# A minibinder along the sheet edge of a thiamine-binding domain protein

The starting design was a 90-residue minibinder that lay against an exposed strand of its target, a thiamine-binding protein domain-containing protein from Methanomassiliicoccales.

Target sequence: MNVIAEFTIIPVGVGESISPYVAECLKIVRTSGLRHELTATCTIVEGELDEVMRTILECHRKVRSMSPRVVTSIRIDDREGESDAIERKVSSVEEKAR

Starting binder sequence: FKYRDELLREMEAEAAKYGIEIVELLVYEIPEENGGALRIFSTRVTDKNGRTELFIVIVDADDDSDDELRFSFNAALAIFKANAEDFANN

Backbone model:
């Protein structure tokens, strides 16, 4: 299932420039090979849902290693049929997500 | 339980200001290697025109996670409303 996701990863409590965090995420996104675009407010990625979610989670964990608290927000246009696939793929982000 | 019920009611009330309905809220936890966990909130919303969006928030599973969800959800509602205007014009 091919999706377009907009995401932000916000390190909380750092109080300083976020540029190092954005740079690390861009490296990860570029390495993924996914089509992407960085905007003023978010990063847009396109690809198979599993790959997109895996990439975003990798970014989240990388920033979390550099910051005491991180909030990641993802927006996906939920079309008929896609909503079922997206739900199942989010549930499979971990081998036994509950 | 009570935490989830009250939070969901607050989110529904805020969404209603924009004419947006929360269709489903699912919460998952993923154990992390260091003994902590990530909490993933998956919220599906729809507007009166049938436009649907899936909003996902990933945070540490701790006491502050509901504030993070609330803040992120309120921002997503504003964006969803703005995009609905563009959608309706097309």

Every structure and binding outcome described here was computed, and none was measured.

The binder's third strand extended the target's sheet, with Thr52, Leu54, Ile56 and Ile58 making backbone hydrogen bonds to target Asp78, Ile76, Ile74 and Thr72, respectively. Its second helix lay over target Val71, Ser73 and Arg75, while acidic binder side chains met target Arg61, Arg64, Arg69 and Arg75.

## The paired strand and its flanks

The first step, S42E with I79A, was predicted to be tolerated. Binder position 42 had no steady contact with either side chain, and shortening Ile79 removed its packing against target Arg75 at no evident cost. Only advantageous steps were carried forward, so the starting design remained the running best.

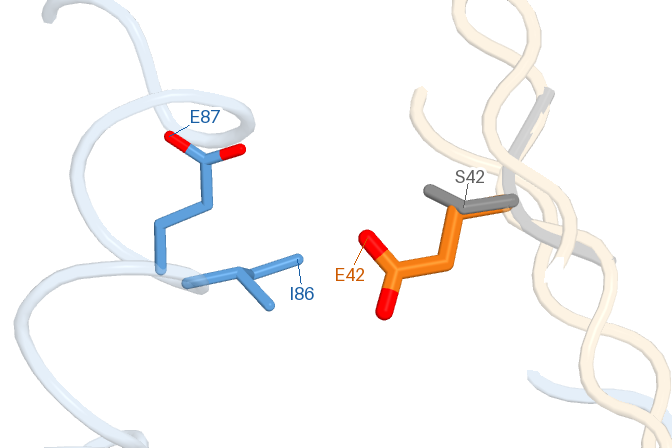
S42E is shown with the old side chain in gray, the new one in orange, and target Ile86 and Glu87 in blue. The close-ups each come from a single predicted structure, whose polar contacts are dashed; the text counts only contacts that most of the models share.

L54R and D60F together were also predicted to be tolerated. Arg54 kept the backbone bond and still lay against target Ile86, as arginine's long hydrocarbon stem allows. Phe60 gave up a salt bridge to target Arg64 but stayed in contact with it. Elsewhere, binder Thr52 lost its backbone bond.

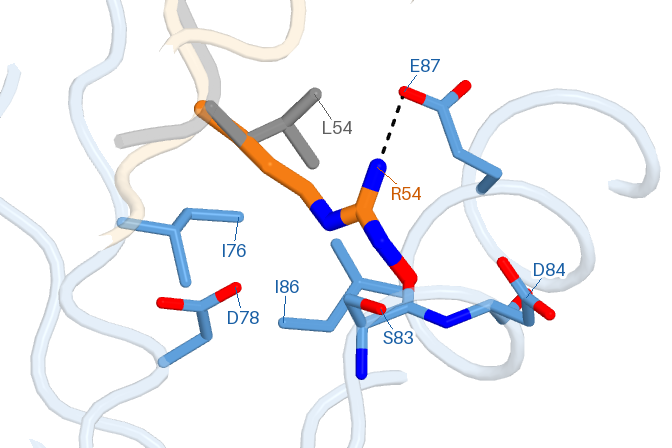
L54R is shown among target Ile76, Ser83, Ile86 and Glu87.

For F55L with A82K, the prediction was again neutral. Leucine retained the phenylalanine's contact with target Arg75 but did not reach Ser73. Binder position 82 made no lasting contact before or after.

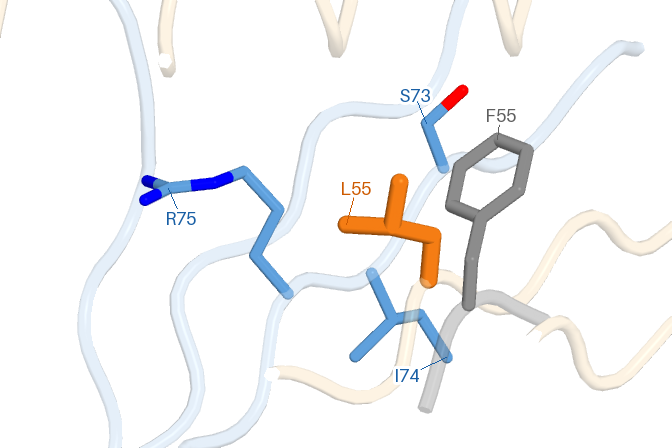
F55L appears beside target Ser73, Ile74 and Arg75.

The step combining L26E, E29D and E53A was predicted to be advantageous and became the running best. Ala53 gave up a salt bridge with target Arg75, and binder positions 26 and 29 lost only glancing contacts. The pose shifted, and binder Asp63 gained a salt bridge to target Arg69. That repositioning may have helped, but no single change could be credited.

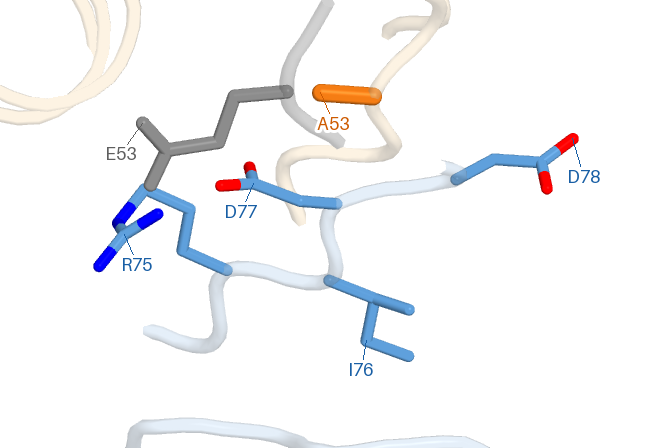
E53A is drawn with the target stretch from Arg75 to Asp78.

## The helices and the set of the binder

E12R with D66E was predicted to be advantageous, and both changes were kept. Neither helical position touched the target steadily in either form, so direct contacts did not explain the result. The pose moved again, bringing binder Tyr28 against target Glu94 and taking binder Ile56 off target Met53.

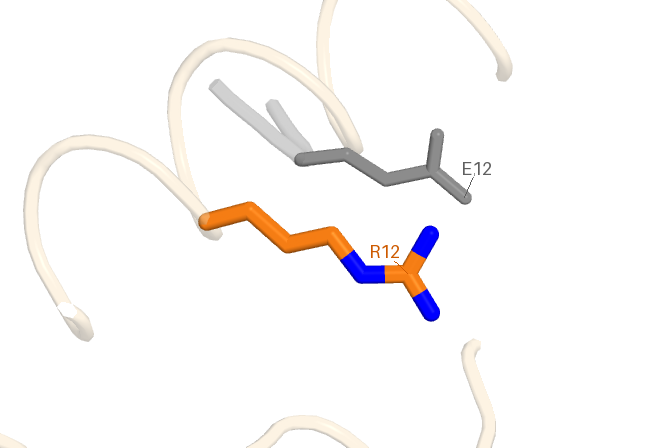
E12R is shown with the old binder laid onto the new pose and no target residue near enough to draw.

## Side chains of the binder's sheet

Pairing S42R with A53H was predicted to be damaging. Arg42, like the serine, only grazed target Glu87, while His53 gained a hydrogen bond to target Asp77. Binder Arg44, however, lost its packing against target Ser83 and Asp84, which may have outweighed the new bond.

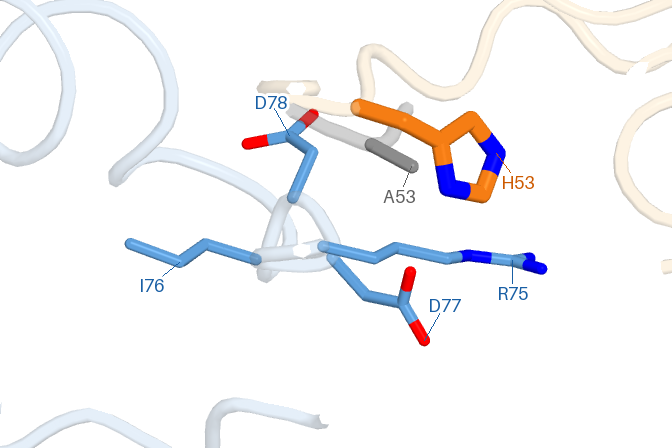
A53H is shown alongside target Arg75, Ile76, Asp77 and Asp78.

The next step, P31S with I58D, was predicted to be damaging too. Asp58 kept its backbone bond but lost the isoleucine's packing against target His60 and Thr72, and Ser31 lost the proline's contact with target Arg98. Stripping water from a charged group is costly, so aspartate in a packed site was a plausible cause.

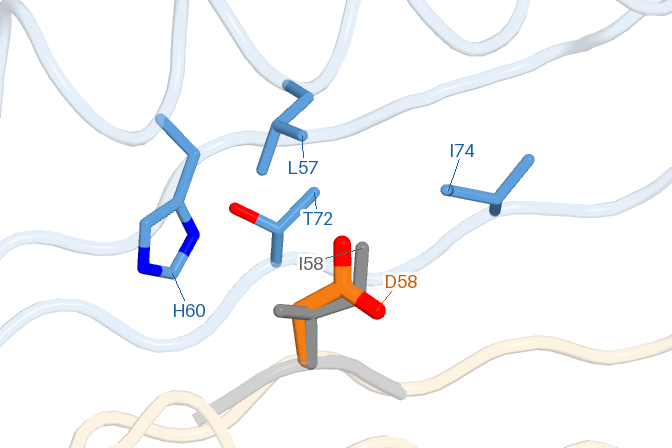
I58D is seen among target Leu57, His60, Thr72 and Ile74.

E24S and L38A were jointly predicted to be damaging. Ser24 removed a negative charge near target Asp84 and Glu87, which would ordinarily ease repulsion. Ala38 lost the leucine's light contacts with target Leu57, His60 and Arg61, suggesting that even loose cover over this helix had value.

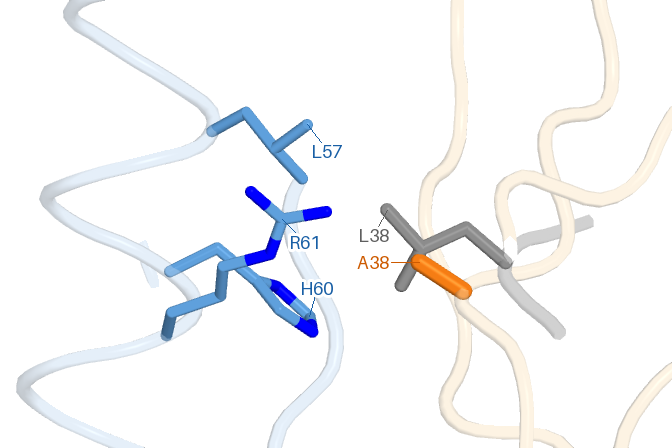
L38A is drawn opposite target Leu57, His60 and Arg61.

Two tyrosines, E24Y and L54Y, were predicted to be tolerated. Tyr24 replaced a repulsion from target Glu87 with a hydrogen bond. Tyr54 preserved the leucine's packing against target Ile86 and Glu87 and added a bond to the backbone of Ser83. Binder Arg44 lost its salt bridge to target Asp84, perhaps cancelling these gains.

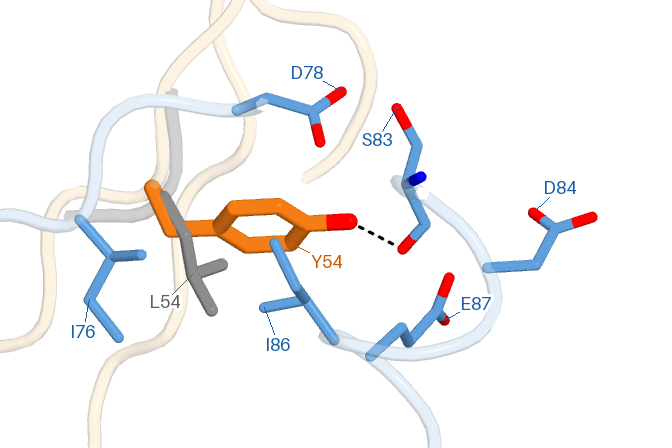
L54Y appears with target Ile76, Ser83, Asp84, Ile86 and Glu87.

Taken together, I58L, V59A and E68W were predicted to be damaging. Leu58 kept the old contacts and added target Ile74. Ala59 no longer rested on target Val71, while Trp68 traded a salt bridge with target Arg69 for packing against Arg69 and Val71. The losses pointed toward binder positions 59 and 68, although leucine's different shape could also have mattered.

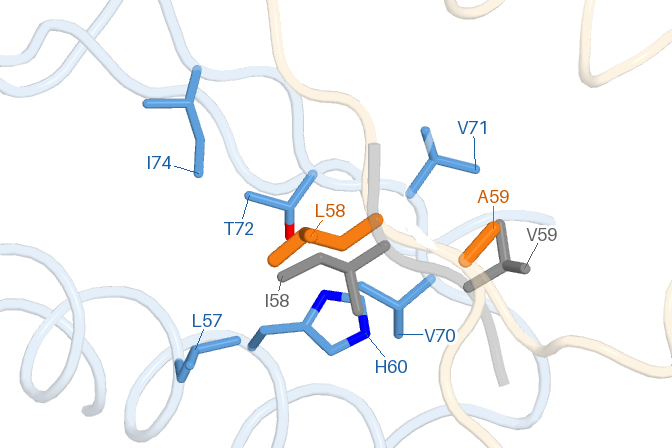
I58L and V59A are shown with target His60, Val71, Thr72 and Ile74.

I40F with N83Q was predicted to be advantageous, giving a new running best. Whereas Ile40 had lain against charged target Glu94, Phe40 reached target Leu57, a more natural partner for a nonpolar side chain. Asn83 had only brushed the target, but glutamine, one carbon longer, formed hydrogen bonds to target Ser73 and the backbone of Ile74. Either change, or both, could have supplied the gain.

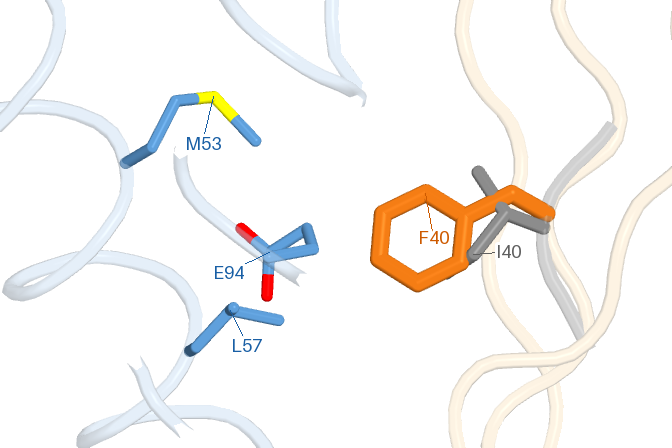
I40F is drawn with target Met53, Leu57 and Glu94.

## Around target Arg69 and the charged rim

The step P31D with F71D was predicted to be tolerated. Binder position 31 still only skimmed target Arg98. Phe71 had by then settled against target Arg69 and Val71, and aspartate kept just the arginine contact, where its charge may have compensated. Binder Glu68 lost its salt bridge to that arginine.

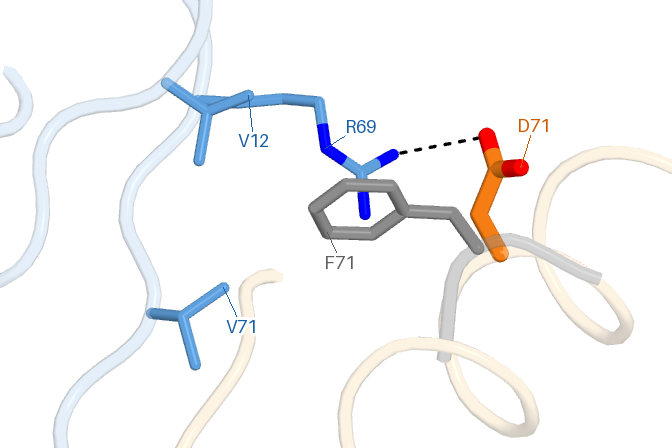
F71D appears near target Val12, Arg69 and Val71.

E33V and E68D left the prediction essentially unchanged. Binder position 33, in a loop, had no steady contact either way. The shorter Asp68 lost the salt bridge to target Arg69, again suggesting that this pairing was dispensable.

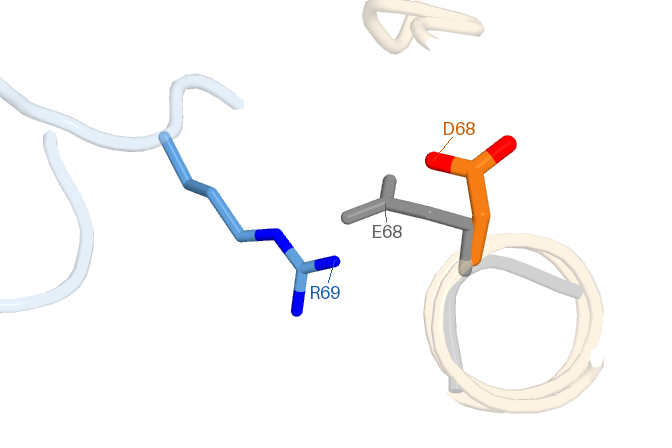
E68D is shown beside target Arg69.

Combining E32R with F71W was predicted to be tolerated. The charge reversal broke a salt bridge with target Arg61 and put a positive group near target Arg64. Trp71 kept the phenylalanine's contacts and extended to target Val12, so a gain may have balanced a loss.

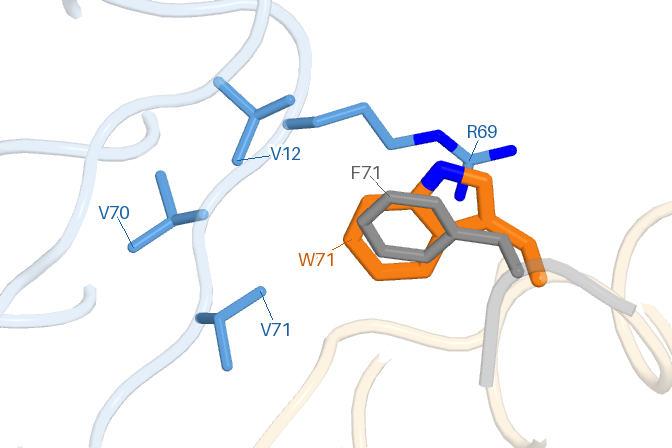
F71W is seen with target Val12, Arg69, Val70 and Val71.

A neutral prediction followed E26Q with P31K. Gln26 removed a negative charge close to target Glu87, and Lys31 lost a faint contact with target Arg98. The repulsion had probably cost little, perhaps because water screened it.

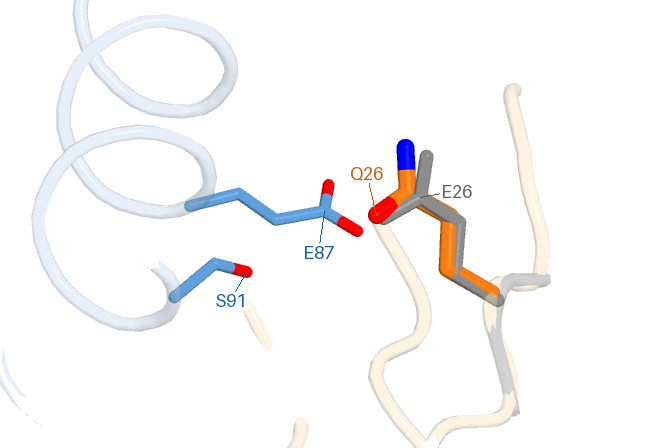
E26Q is drawn near target Glu87 and Ser91.

## Both faces of the shared sheet

F40I, E68D and A75V were predicted to be damaging as a set. Restoring Ile40 removed the contact with target Leu57. Asp68 kept its salt bridge this time, and Val75 still touched target Val71, but binder Ile79 and Gln83 lost their contacts with target Ser73. The missing ring or crowding by the larger valine could each have contributed.

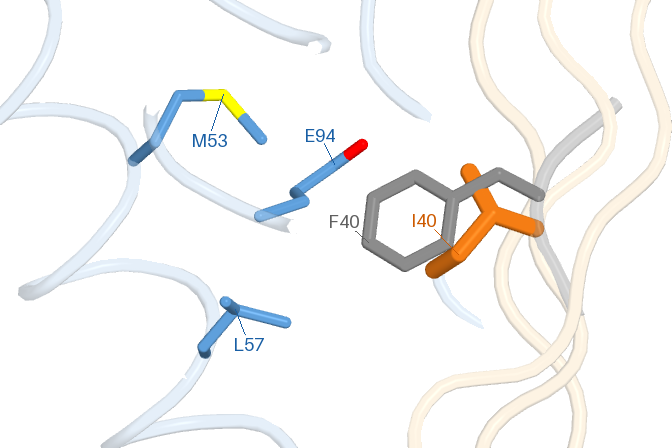
F40I is shown with target Met53, Leu57 and Glu94.

T52I with L54G was predicted to be severely damaging. Ile52 lost the threonine's hydrogen bonds and packing with target Asp78. Gly54 kept its backbone bond but had no side chain to lay against target Ile86 and Glu87, and the pose shifted. Glycine also favors strands poorly, so the pair may have loosened this end of the sheet.

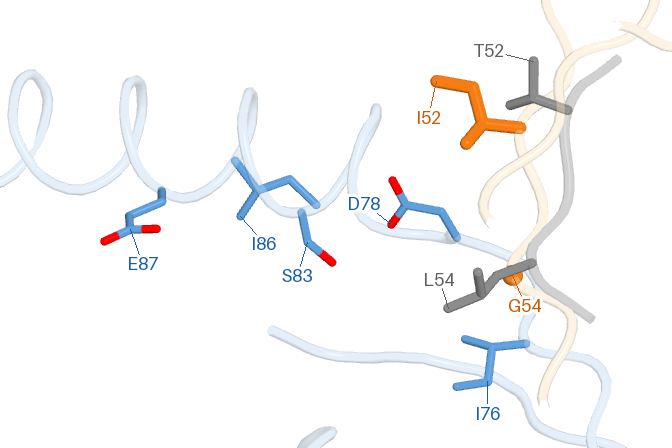
L54G and T52I appear with target Ile76, Asp78, Ile86 and Glu87.

L54R, now accompanied by D62E, was predicted to be tolerated. Glu62 preserved the salt bridge with target Arg64. Arg54 kept its backbone bond but, like glycine, lost the packing against target Ile86 and Glu87. That loss alone therefore seemed unlikely to explain the previous step, leaving glycine's flexibility or T52I as likelier causes.

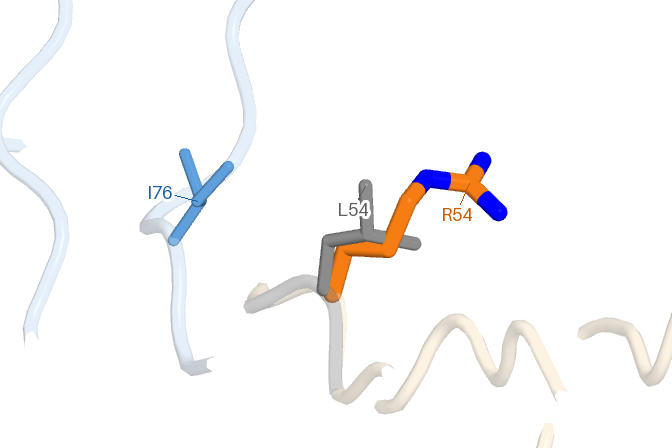
L54R is shown beside target Ile76, with the old binder laid onto the new pose.

The combination of V59L, F71D and F87H was predicted to be damaging. Leu59 only grazed target Val71, where valine had packed, Asp71 lost target Arg69 and Val71, and His87 lost the phenylalanine's contact with target Arg75. F71D had been tolerated earlier, which cast suspicion on the other two changes or on the accumulated loss of packing.

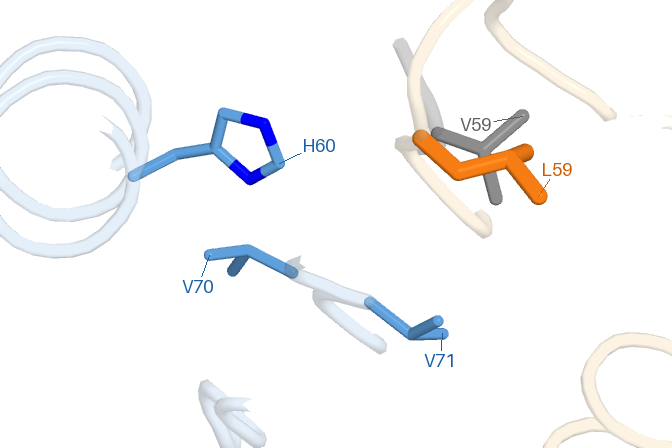
V59L is drawn with target His60, Val70 and Val71.

## The whole interface

The overall best design carried E12R, L26E, E29D, I40F, E53A, D66E and N83Q, a combination predicted to be strongly advantageous over the start.

Final binder sequence: FKYRDELLREMRAEAAKYGIEIVELEVYDIPEENGGALRFFSTRVTDKNGRTALFIVIVDADDDSEDELRFSFNAALAIFKAQAEDFANN

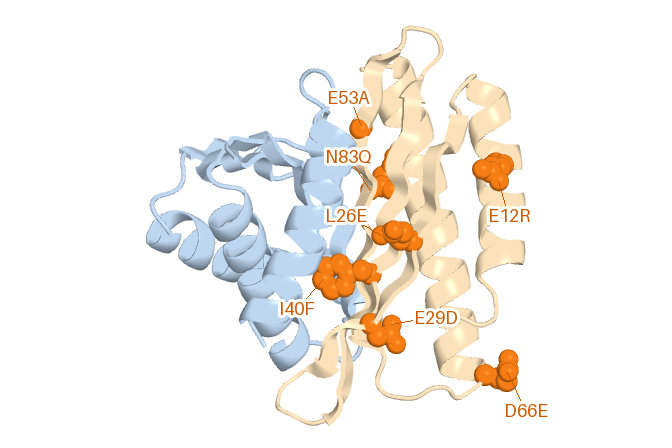
The final complex is shown with the target in pale blue, the binder in pale orange, and side chains that differ from the start as orange spheres.

The predictions favored a binder strand paired with target Thr72 through Asp78, with nonpolar side chains on both faces. On one face, binder Ile58 met target His60 and Thr72, while Leu38 and aromatic Phe40 covered the target helix at His60 and Leu57. On the other, binder Val59 and small Ala75 rested on target Val71, Phe87 lay against target Arg75, and Gln83 offered a polar group long enough to reach target Ser73. Binder Thr52 bonded to target Asp78, and position 54 accepted leucine, tyrosine or arginine. Because changes came in groups, these individual preferences remained inferences.

The predictions disfavored combinations that put glycine at binder position 54 with isoleucine at 52, placed a negative charge at 58, shrank 38 or 40, replaced Val59, or enlarged 42 and 53 together. Individual salt bridges and repulsions at the rim appeared to matter less than a well-formed strand with close packing on either side.